The target is isoprenylcysteine carboxyl methyltransferase from Micrococcales, possibly a single domain of it.

Target sequence: MRAGQVHPLVAGAAWLWRNAPVPPGQAIGIVVGVLLDRVRPLPMPGPRALHRIAGTAMLAGGVGLISWAFAERRRHTAGAFDLERPESLVTTGPYAFSRHPMYVGVWLVHLGVGVLRGSGWVAVTFPVATLAEHGGVLGEERGLARAFGDEFDRYRERVPRYVGWPGWRMPRATS

Starting minibinder: MREFLRSVAEALVDESISDLRSVARAAGDPDSDESPRRLFRQASFSLLVLVLSIDFLIDLDDQ

Predicted complex (target, then binder):
């Protein structure tokens, strides 16, 4: 009876915590990077103001991209949200530019934490974490291919796995 | 603003520890329907929040 007394935002926040779209490899990579920076600092070259500005921008961009991707997935989900077993194939919003925009968003978060701290350890932790997660990304795509068949195959033909021009047809910087 | 941020960080420490305890209980429960992959992802996120929150609190104390 009293369960309905919890504010919807609190219930939503608790759910988001338990279902955060942060791959374990990236989460562990950030943890290791922070701990290494505490034990054996490896300063990033360049001015500290640049580290703070760039790091903050990357964090904001990463959180924004994750939030945008999450909202787009939620708009296409009628039941329980499951990162591993989606109810439908989402190809809109950030998914029009990347088959895995949440991974890219988390990349920005990982890089942003490292840059904001001015920690050179991110140059090691980020590539290692990203490489460690790549096999899992391929597995997710195999699952999507099994679940959605030709629909996923057509999506794969249009949209890059992580980042890039949609078939090099993106406008170049003008001169 | 310092005192508010400290309170938030302390709450995040408490919540991440509570969540890690919950994951440990689920992992040890043979009747649980939770997949090991989901539990690992949840645990890794809570560990991340815990480490970042403690790191922030240490920085606040060092000034």
């Amino acid at each position: 009876m009293r369960a309905g007394q919890v504010h919807p935002l609190v219930a939503g926040a608790a759910w988001l915590w338990r279902n955060a779209p942060v791959p374990p490899g990236q989460a562990i990579g950030i943890v290791v990077g922070v701990l290494l920076d505490r034990v054996r600092p490896l300063p990033m070259p360049g001015p500290r103001a640049l580290h703070r500005i760039a790091g903050t921008a990357m964090l904001a961009g990463g959180v924004g991209l994750i939030s945008w991707a999450f909202a787009e997935r939620r708009r296409h989900t009628a039941g329980a949200f499951d990162l591993e077993r989606p109810e439908s194939l989402v190809t809109t919003g950030p998914y029009a530019f990347s088959r895995h925009p949440m991974y890219v968003g988390v990349w920005l978060v990982h890089l942003g934490v490292g840059v904001l701290r001015g920690s050179g350890w991110v140059a090691v932790t980020f590539p290692v974490a990203t490489l460690a997660e790549h096999g899992g990304v391929l597995g997710e795509e195999r699952g999507l291919a099994r679940a959605f068949g030709d629909e996923f195959d057509r999506y794969r033909e249009r949209v890059p796995r992580y980042v890039g021009w949609p078939g090099w047809r993106m406008p170049r910087a003008t001169s | 603003m310092r005192e508010f941020l400290r309170s938030v960080a302390e709450a995040l420490v408490d919540e991440s520890i509570s969540d890690l305890r919950s994951v440990a209980r689920a992992a040890g429960d043979p009747d649980s329907d939770e997949s090991p992959r989901r539990l690992f992802r949840q645990a890794s996120f809570s560990l991340l929040v815990l480490v970042l929150s403690i790191d922030f609190l240490i920085d606040l104390d060092d000034q």

All structures and binding outcomes here are computed, with no measured affinities behind them.

The first variant, D55E, is predicted to impair binding severely. In the binder's second helix, D55 packs against target V34, forms salt bridges with target R38 and R117, and makes a backbone hydrogen bond to that R38. Glutamate keeps the packing and salt bridges but loses the hydrogen bond, and binder Q42 leaves target R18. The extra methylene may fit this site poorly despite the matching charge. The starting design remains the template, the best design so far and the base for the next swap.

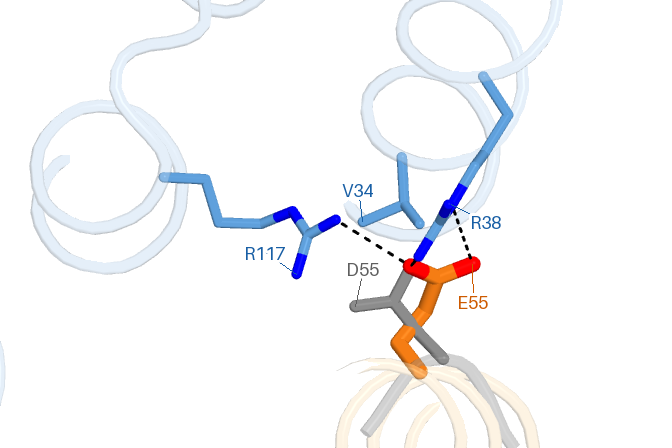
D55E beside target V34, R38 and R117, with the old side chain in gray, the new one in orange and target residues in blue. Only one of the repeated predictions is pictured each time, with dashes for its possible hydrogen bonds; the text counts only contacts that most of the models share.

With F45Y/L52V/D55N, the modelled interaction gets much weaker, and no reliable pose emerges. All three swaps lie in helix 2. F45 had rested on target W17, A20 and V22, L52 had only grazed target I30 and V34, and D55 had supplied a negative charge that asparagine lacks. Their effects cannot be separated, and none is kept.

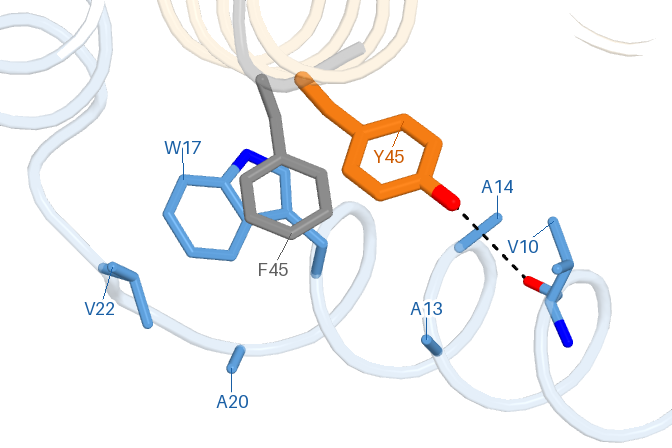
F45Y with target V10, A13, A14, W17, A20 and V22.

D19Q, in helix 1, is predicted to improve binding. The aspartate only brushes target W17 and R18, whereas glutamine packs on W17, as binder S46 now does too. A longer, neutral side chain plausibly lies more comfortably against the indole ring. The gain comes despite binder L12, R38 and Q42 losing contacts with target W17, N19 and R18, respectively. This variant becomes the template.

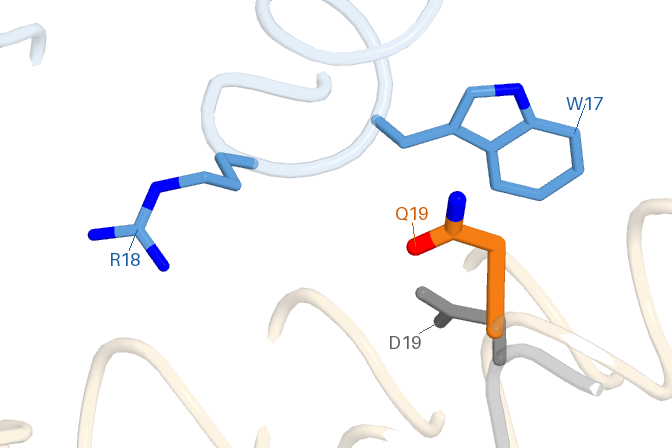
D19Q with target W17 and R18.

R41M leaves predicted binding about the same. In this template, R41 of helix 2 forms a salt bridge with target E84, while methionine packs on target P24 instead. Binder R38 gains a hydrogen bond to the backbone of target R18, and binder S46 trades packing on target W17 for a hydrogen bond. These changes may offset the lost charge pair. The template keeps R41.

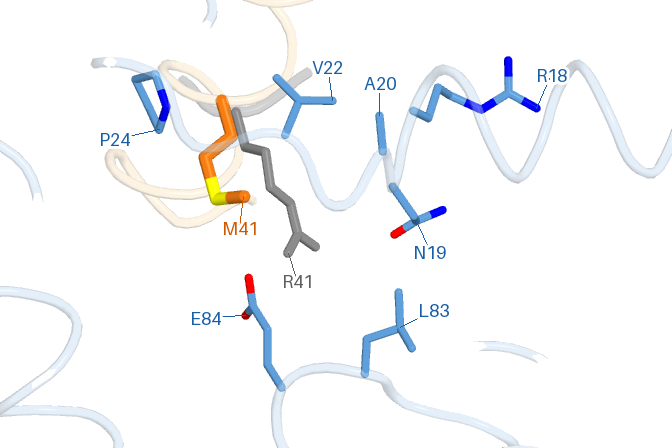
R41M with target R18, N19, A20, V22, P24, L83 and E84.

Q19W/F45Y/L52I makes the modelled interaction far weaker. The new tryptophan spreads over target A13, A14 and W17. The tyrosine hydrogen-bonds to the backbone of target A13 and packs on L16, W17 and V22, giving up A20, while I52 stays as marginal as the leucine. Binder F4 and V8 reach target H7, but binder E15, S16 and S46 all leave target W17. The binder appears to shift, and its new contacts do not seem to repay the old ones. The swaps are dropped.

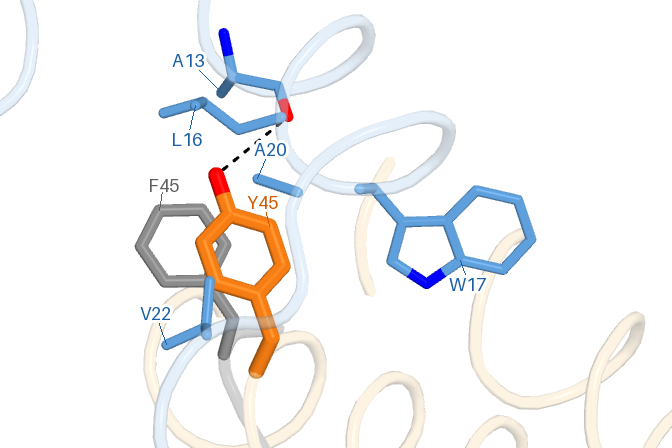
F45Y with target A13, L16, W17, A20 and V22.

L52R is predicted to impair binding sharply, and the complex cannot be placed with confidence. Binder L52 makes only glancing contact with target I30 and V34, but those neighbours are nonpolar and target R117 is nearby. A long, positive side chain probably suits neither feature. Leucine stays.

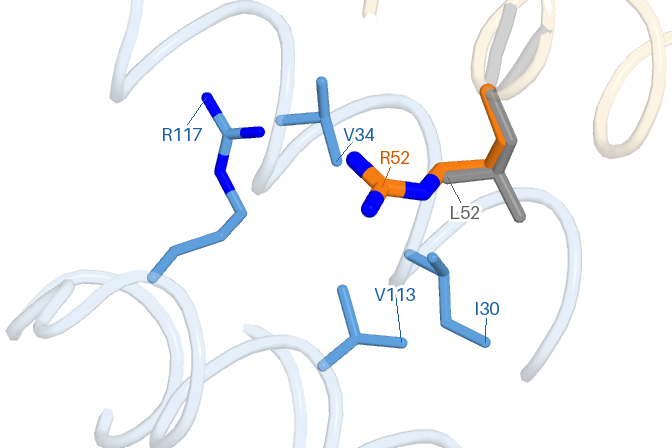
L52R, overlaid on the template's pose, with target I30, V34, V113 and R117.

With R38S, in binder helix 2, the modelled interaction gets stronger. The arginine has a salt bridge with target D82 but also sits near the positive charges of target R18 and R85. Serine just skims target E84. Elsewhere, binder R37 pairs with target E140, binder R41 hydrogen-bonds to the backbone of target R18, and binder S46 switches from packing on target W17 to hydrogen-bonding with it. Relief of repulsion in this pose may contribute, as may the rearranged neighbours. S38 enters the template.

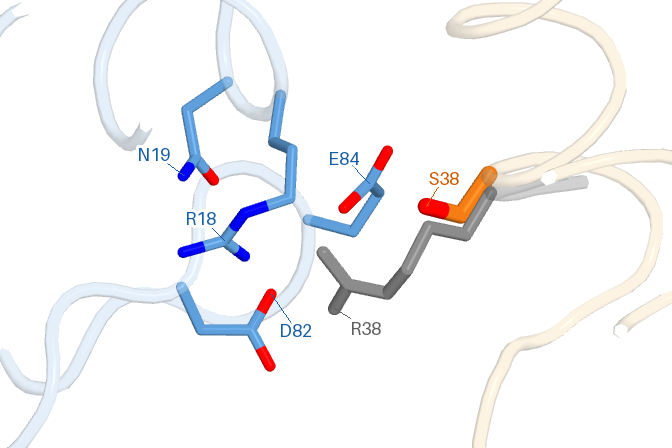
R38S with target R18, N19, D82 and E84.

S35T has no appreciable effect on predicted binding. This serine, in the loop between the binder's helices, has no lasting contact with the target, and threonine only grazes target E84 and R85. Binder R41 loses its packing on target L83. An added methyl group at the rim seems to matter little, and the template is unchanged.

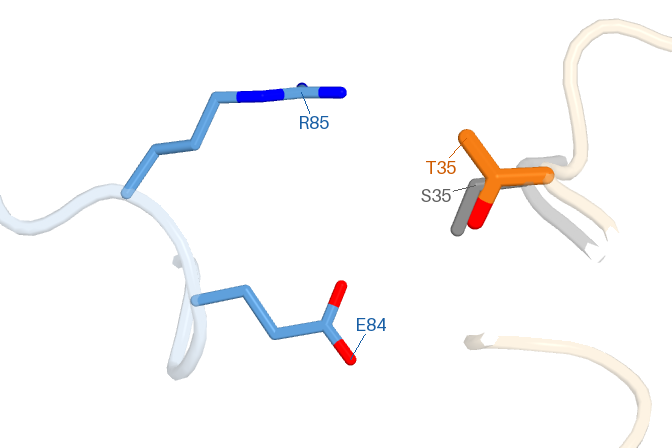
S35T with target E84 and R85.

E15D/Q19R/D55E is predicted to impair binding heavily and yields no trustworthy pose. The first two swaps shorten one helix 1 side chain that packs on target W17 and put a positive charge on another. The third alters the partner of target R38 and R117. D55E was costly alone and could account for the result, so little can be concluded about the other two. All are discarded.

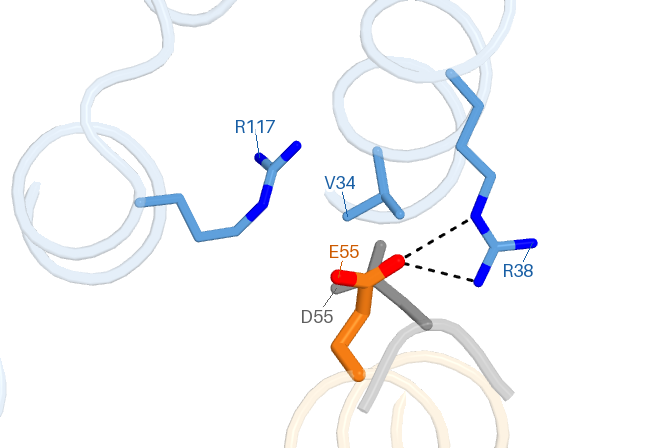
D55E with target V34, R38 and R117.

L47R weakens the modelled interaction greatly, again leaving the binding mode unresolved. Binder L47, in helix 2, has only faint contact with target V31, so lost packing hardly explains the drop. Arginine may place a charge too close to this nonpolar face or disturb the binder's own fold. The template retains leucine.

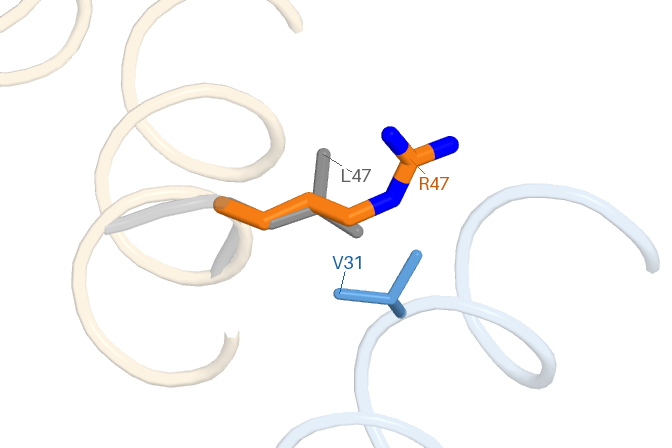
L47R, overlaid on the template's pose, with target V31.

M1S/S22R/S46A is predicted to improve binding. Binder position 1 has no steady target contact before or after. In helix 1, R22 packs on target R18, which the serine did not reach, although this brings like charges together. In helix 2, A46 replaces a hydrogen bond to target W17 with packing, and alanine generally favors a helix. Binder R41 loses contact with target L83. Either new packing contact could help, but no swap is isolated. All three pass into the template.

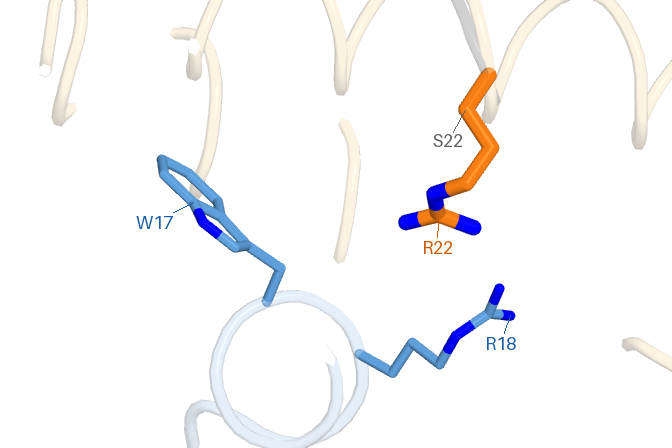
S22R with target W17 and R18.

After Q42S, the modelled interaction is weaker. Q42, in binder helix 2, packs on target R18, whereas the shorter serine hydrogen-bonds to the backbone of target W17. Binder R22 also loses its packing on R18, and binder R41 its hydrogen bond to that residue's backbone. Glutamine's length seems to support a cluster of contacts that the new bond cannot replace, and Q42 stays.

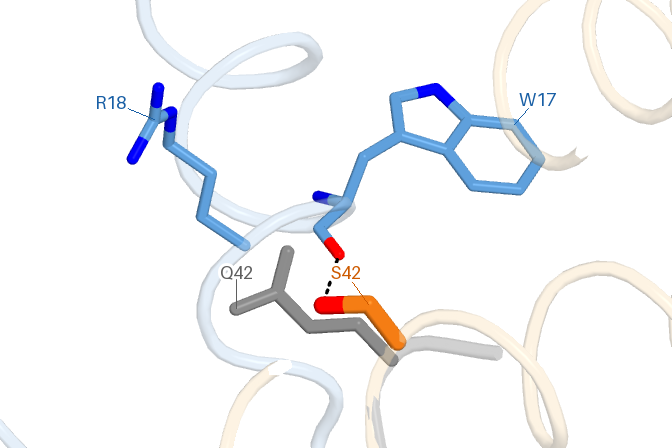
Q42S with target W17 and R18.

R41F is predicted to impair binding. In the current template, R41 hydrogen-bonds to the backbone of target R18 and A20 and packs on P24. Phenylalanine keeps P24 and adds L83, and binder F45 and L48 reach target P21 and V22, but the ring cannot make those hydrogen bonds. Their loss is a likely cost. The neutral R41M result came in a template where arginine paired with target E84 instead, though ring bulk may also matter here. Arginine is retained.

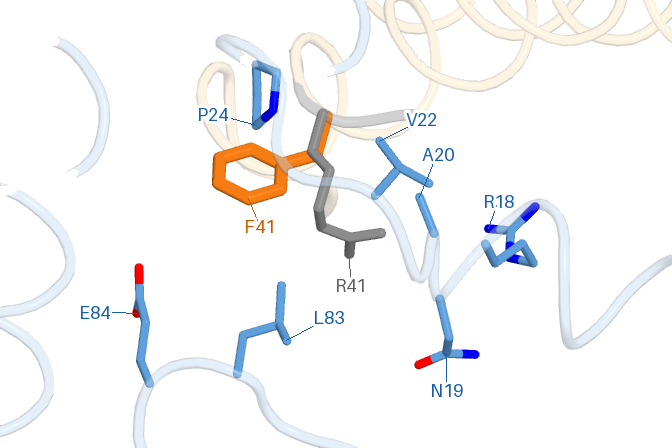
R41F with target R18, N19, A20, V22, P24, L83 and E84.

For E15L/F40Q/F45L, the modelled interaction is much weaker. L15 scarcely reaches target W17, and Q40, in helix 2, scarcely reaches target P24, where the original residues had packed. L45 still meets target W17, A20 and V22, but without an aromatic face. Binder S16 and R22 lose target W17 and R18, respectively. Packing appears to thin at several points, with no single swap clearly responsible. The template stands.

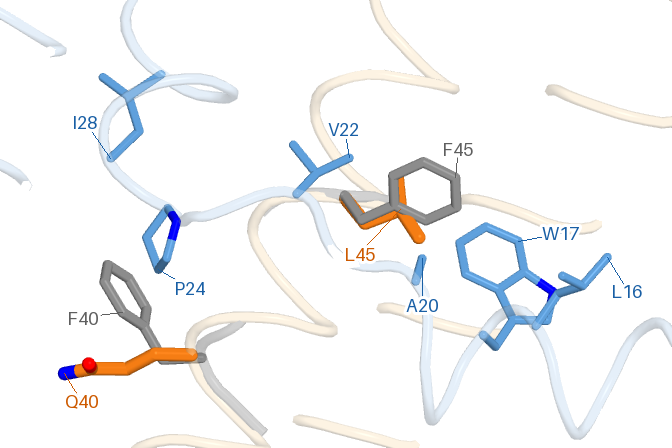
F45L and F40Q with target L16, W17, A20, V22, P24 and I28.

V51F is predicted to impair binding. In helix 2, the valine sits against target V31 and V34, and phenylalanine extends this contact to L35. Binder D33 and R41 gain contacts with target R85 and L83, but binder D55 no longer packs on target V34, nor binder I58 on target R38. The larger ring may prop the end of the helix away from the target. V51 stays.

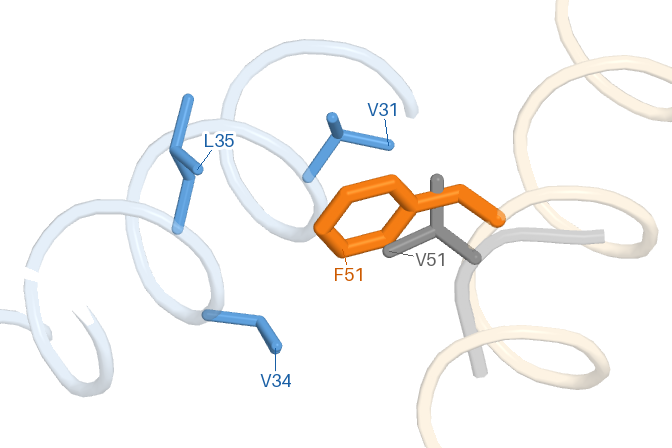
V51F with target V31, V34 and L35.

S38R, which restores the binder's original arginine, leaves the modelled interaction essentially level. Where serine skims target E84, arginine now forms a salt bridge with it, and binder Q42 gains a hydrogen bond to the backbone of target R18. The earlier crowding of like charges does not reappear, so the benefit of R38S seems to depend on the surrounding sequence and pose. The template keeps serine.

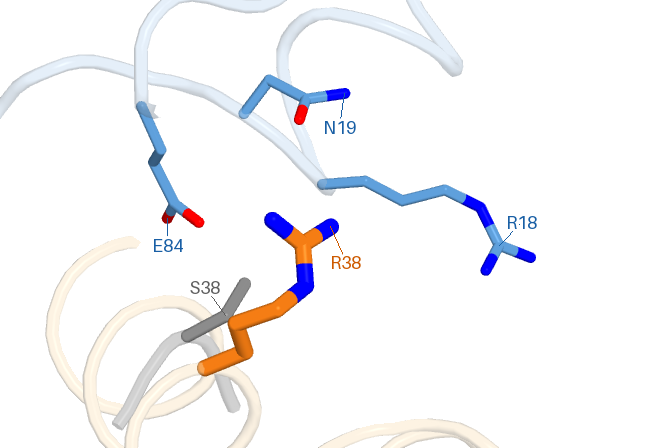
S38R with target R18, N19 and E84.

F45Y, this time alone, is predicted to impair binding severely. Tyrosine still packs on target W17 and V22 but loses A20, while binder S16 leaves target W17 and binder R22 leaves target R18. The added hydroxyl probably fits badly in this nonpolar site and displaces neighbouring contacts. This swap could also explain much of the loss in both earlier variants that carried it. F45 remains.

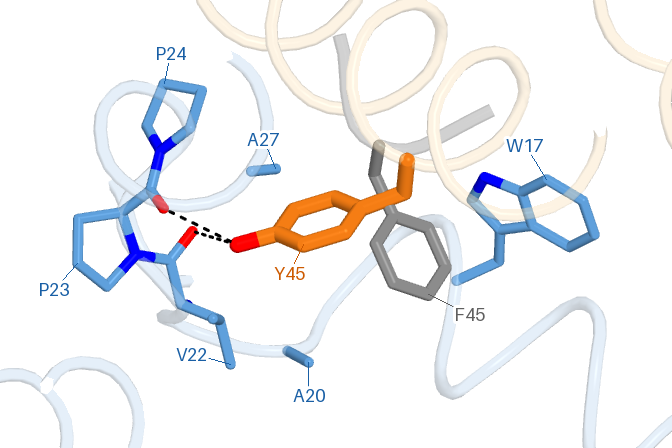
F45Y with target W17, A20, V22, P23, P24 and A27.

With S16E/A46N/L52I, the modelled interaction gets far weaker, and no dependable pose is found. Binder S16 and A46 are small residues packed on target W17, so larger polar replacements may crowd the ring. Isoleucine also adds a branch near the backbone at position 52, beside target I30 and V34. These explanations cannot be told apart, and the variant is set aside.

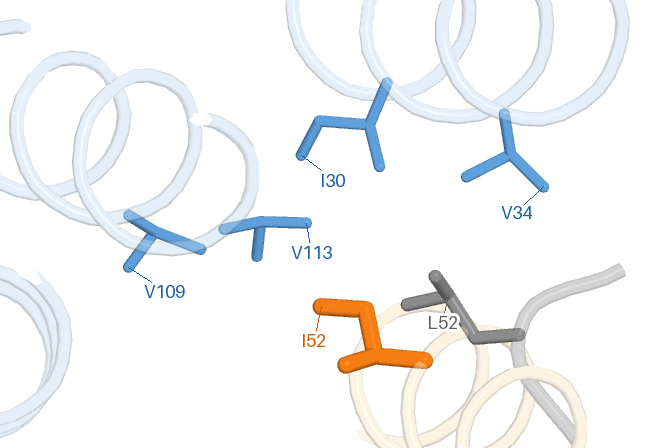
L52I with target I30, V34, V109 and V113.

E15M leaves predicted binding roughly unchanged. Methionine packs on target W17 as glutamate does, and binder R41 regains contact with target L83. This helix 1 position seems to need a long, flexible side chain more than a negative charge. The template keeps E15.

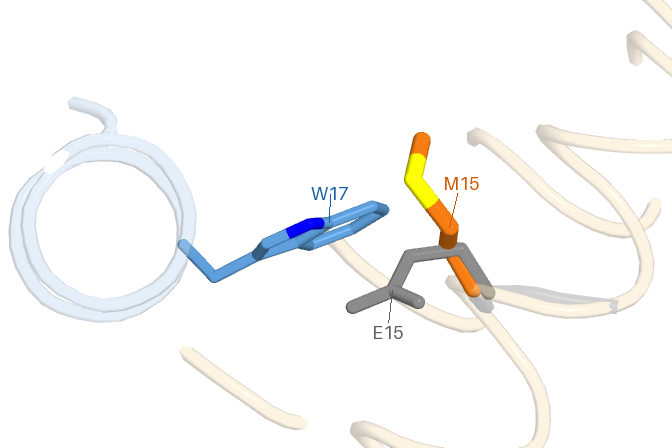
E15M with target W17.

The best design overall is the template carrying M1S/D19Q/S22R/R38S/S46A. It is predicted to bind far better than the start, and its interface is modelled with confidence.

Final sequence: SREFLRSVAEALVDESISQLRRVARAAGDPDSDESPRSLFRQASFALLVLVLSIDFLIDLDDQ

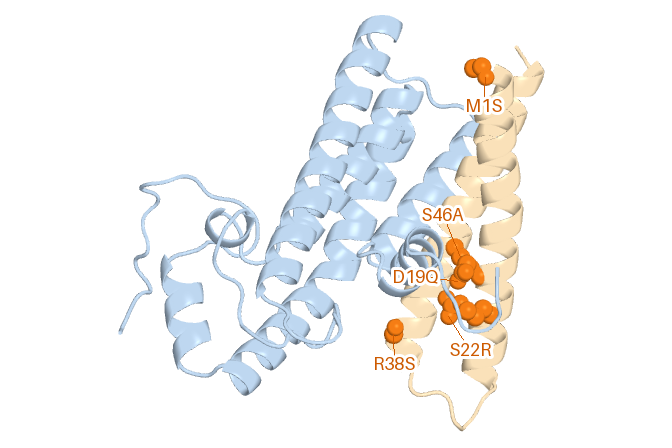
The whole final complex, with the target in pale blue, the binder in pale orange and side chains that differ from the start as orange spheres.

Against this target, the predictions favor close packing around its W17, supplied by binder E15, S16, Q19, F45, A46 and V49. Phenylalanine at 45 is strongly preferred to tyrosine. Glutamine at 19 does better than aspartate, and 15 accepts glutamate or methionine. Small residues at 16 and 46 are the cautious choice, though neither position was tested alone.

Around target R18, the models favor the reach of binder Q42 and the backbone hydrogen bonds of binder R41, with binder R22 packing alongside and E34 adding a salt bridge. Binder positions 35 and 38 are more forgiving in the later templates. Along the target's nonpolar stretch from P24 to V34, the preferred design places F40, S44, L48 and a compact V51. It ends with acidic residues, D55 facing target R38 and R117 and D59 facing target R38, and aspartate at 55 is much preferred to glutamate.

The predictions argue against arginine at binder 47 or 52, even though the leucines there make little contact, and against phenylalanine at 41 or 51, tyrosine at 45 and serine at 42. An added contact is not favored when it comes at the expense of those already holding target W17, R18 or R38.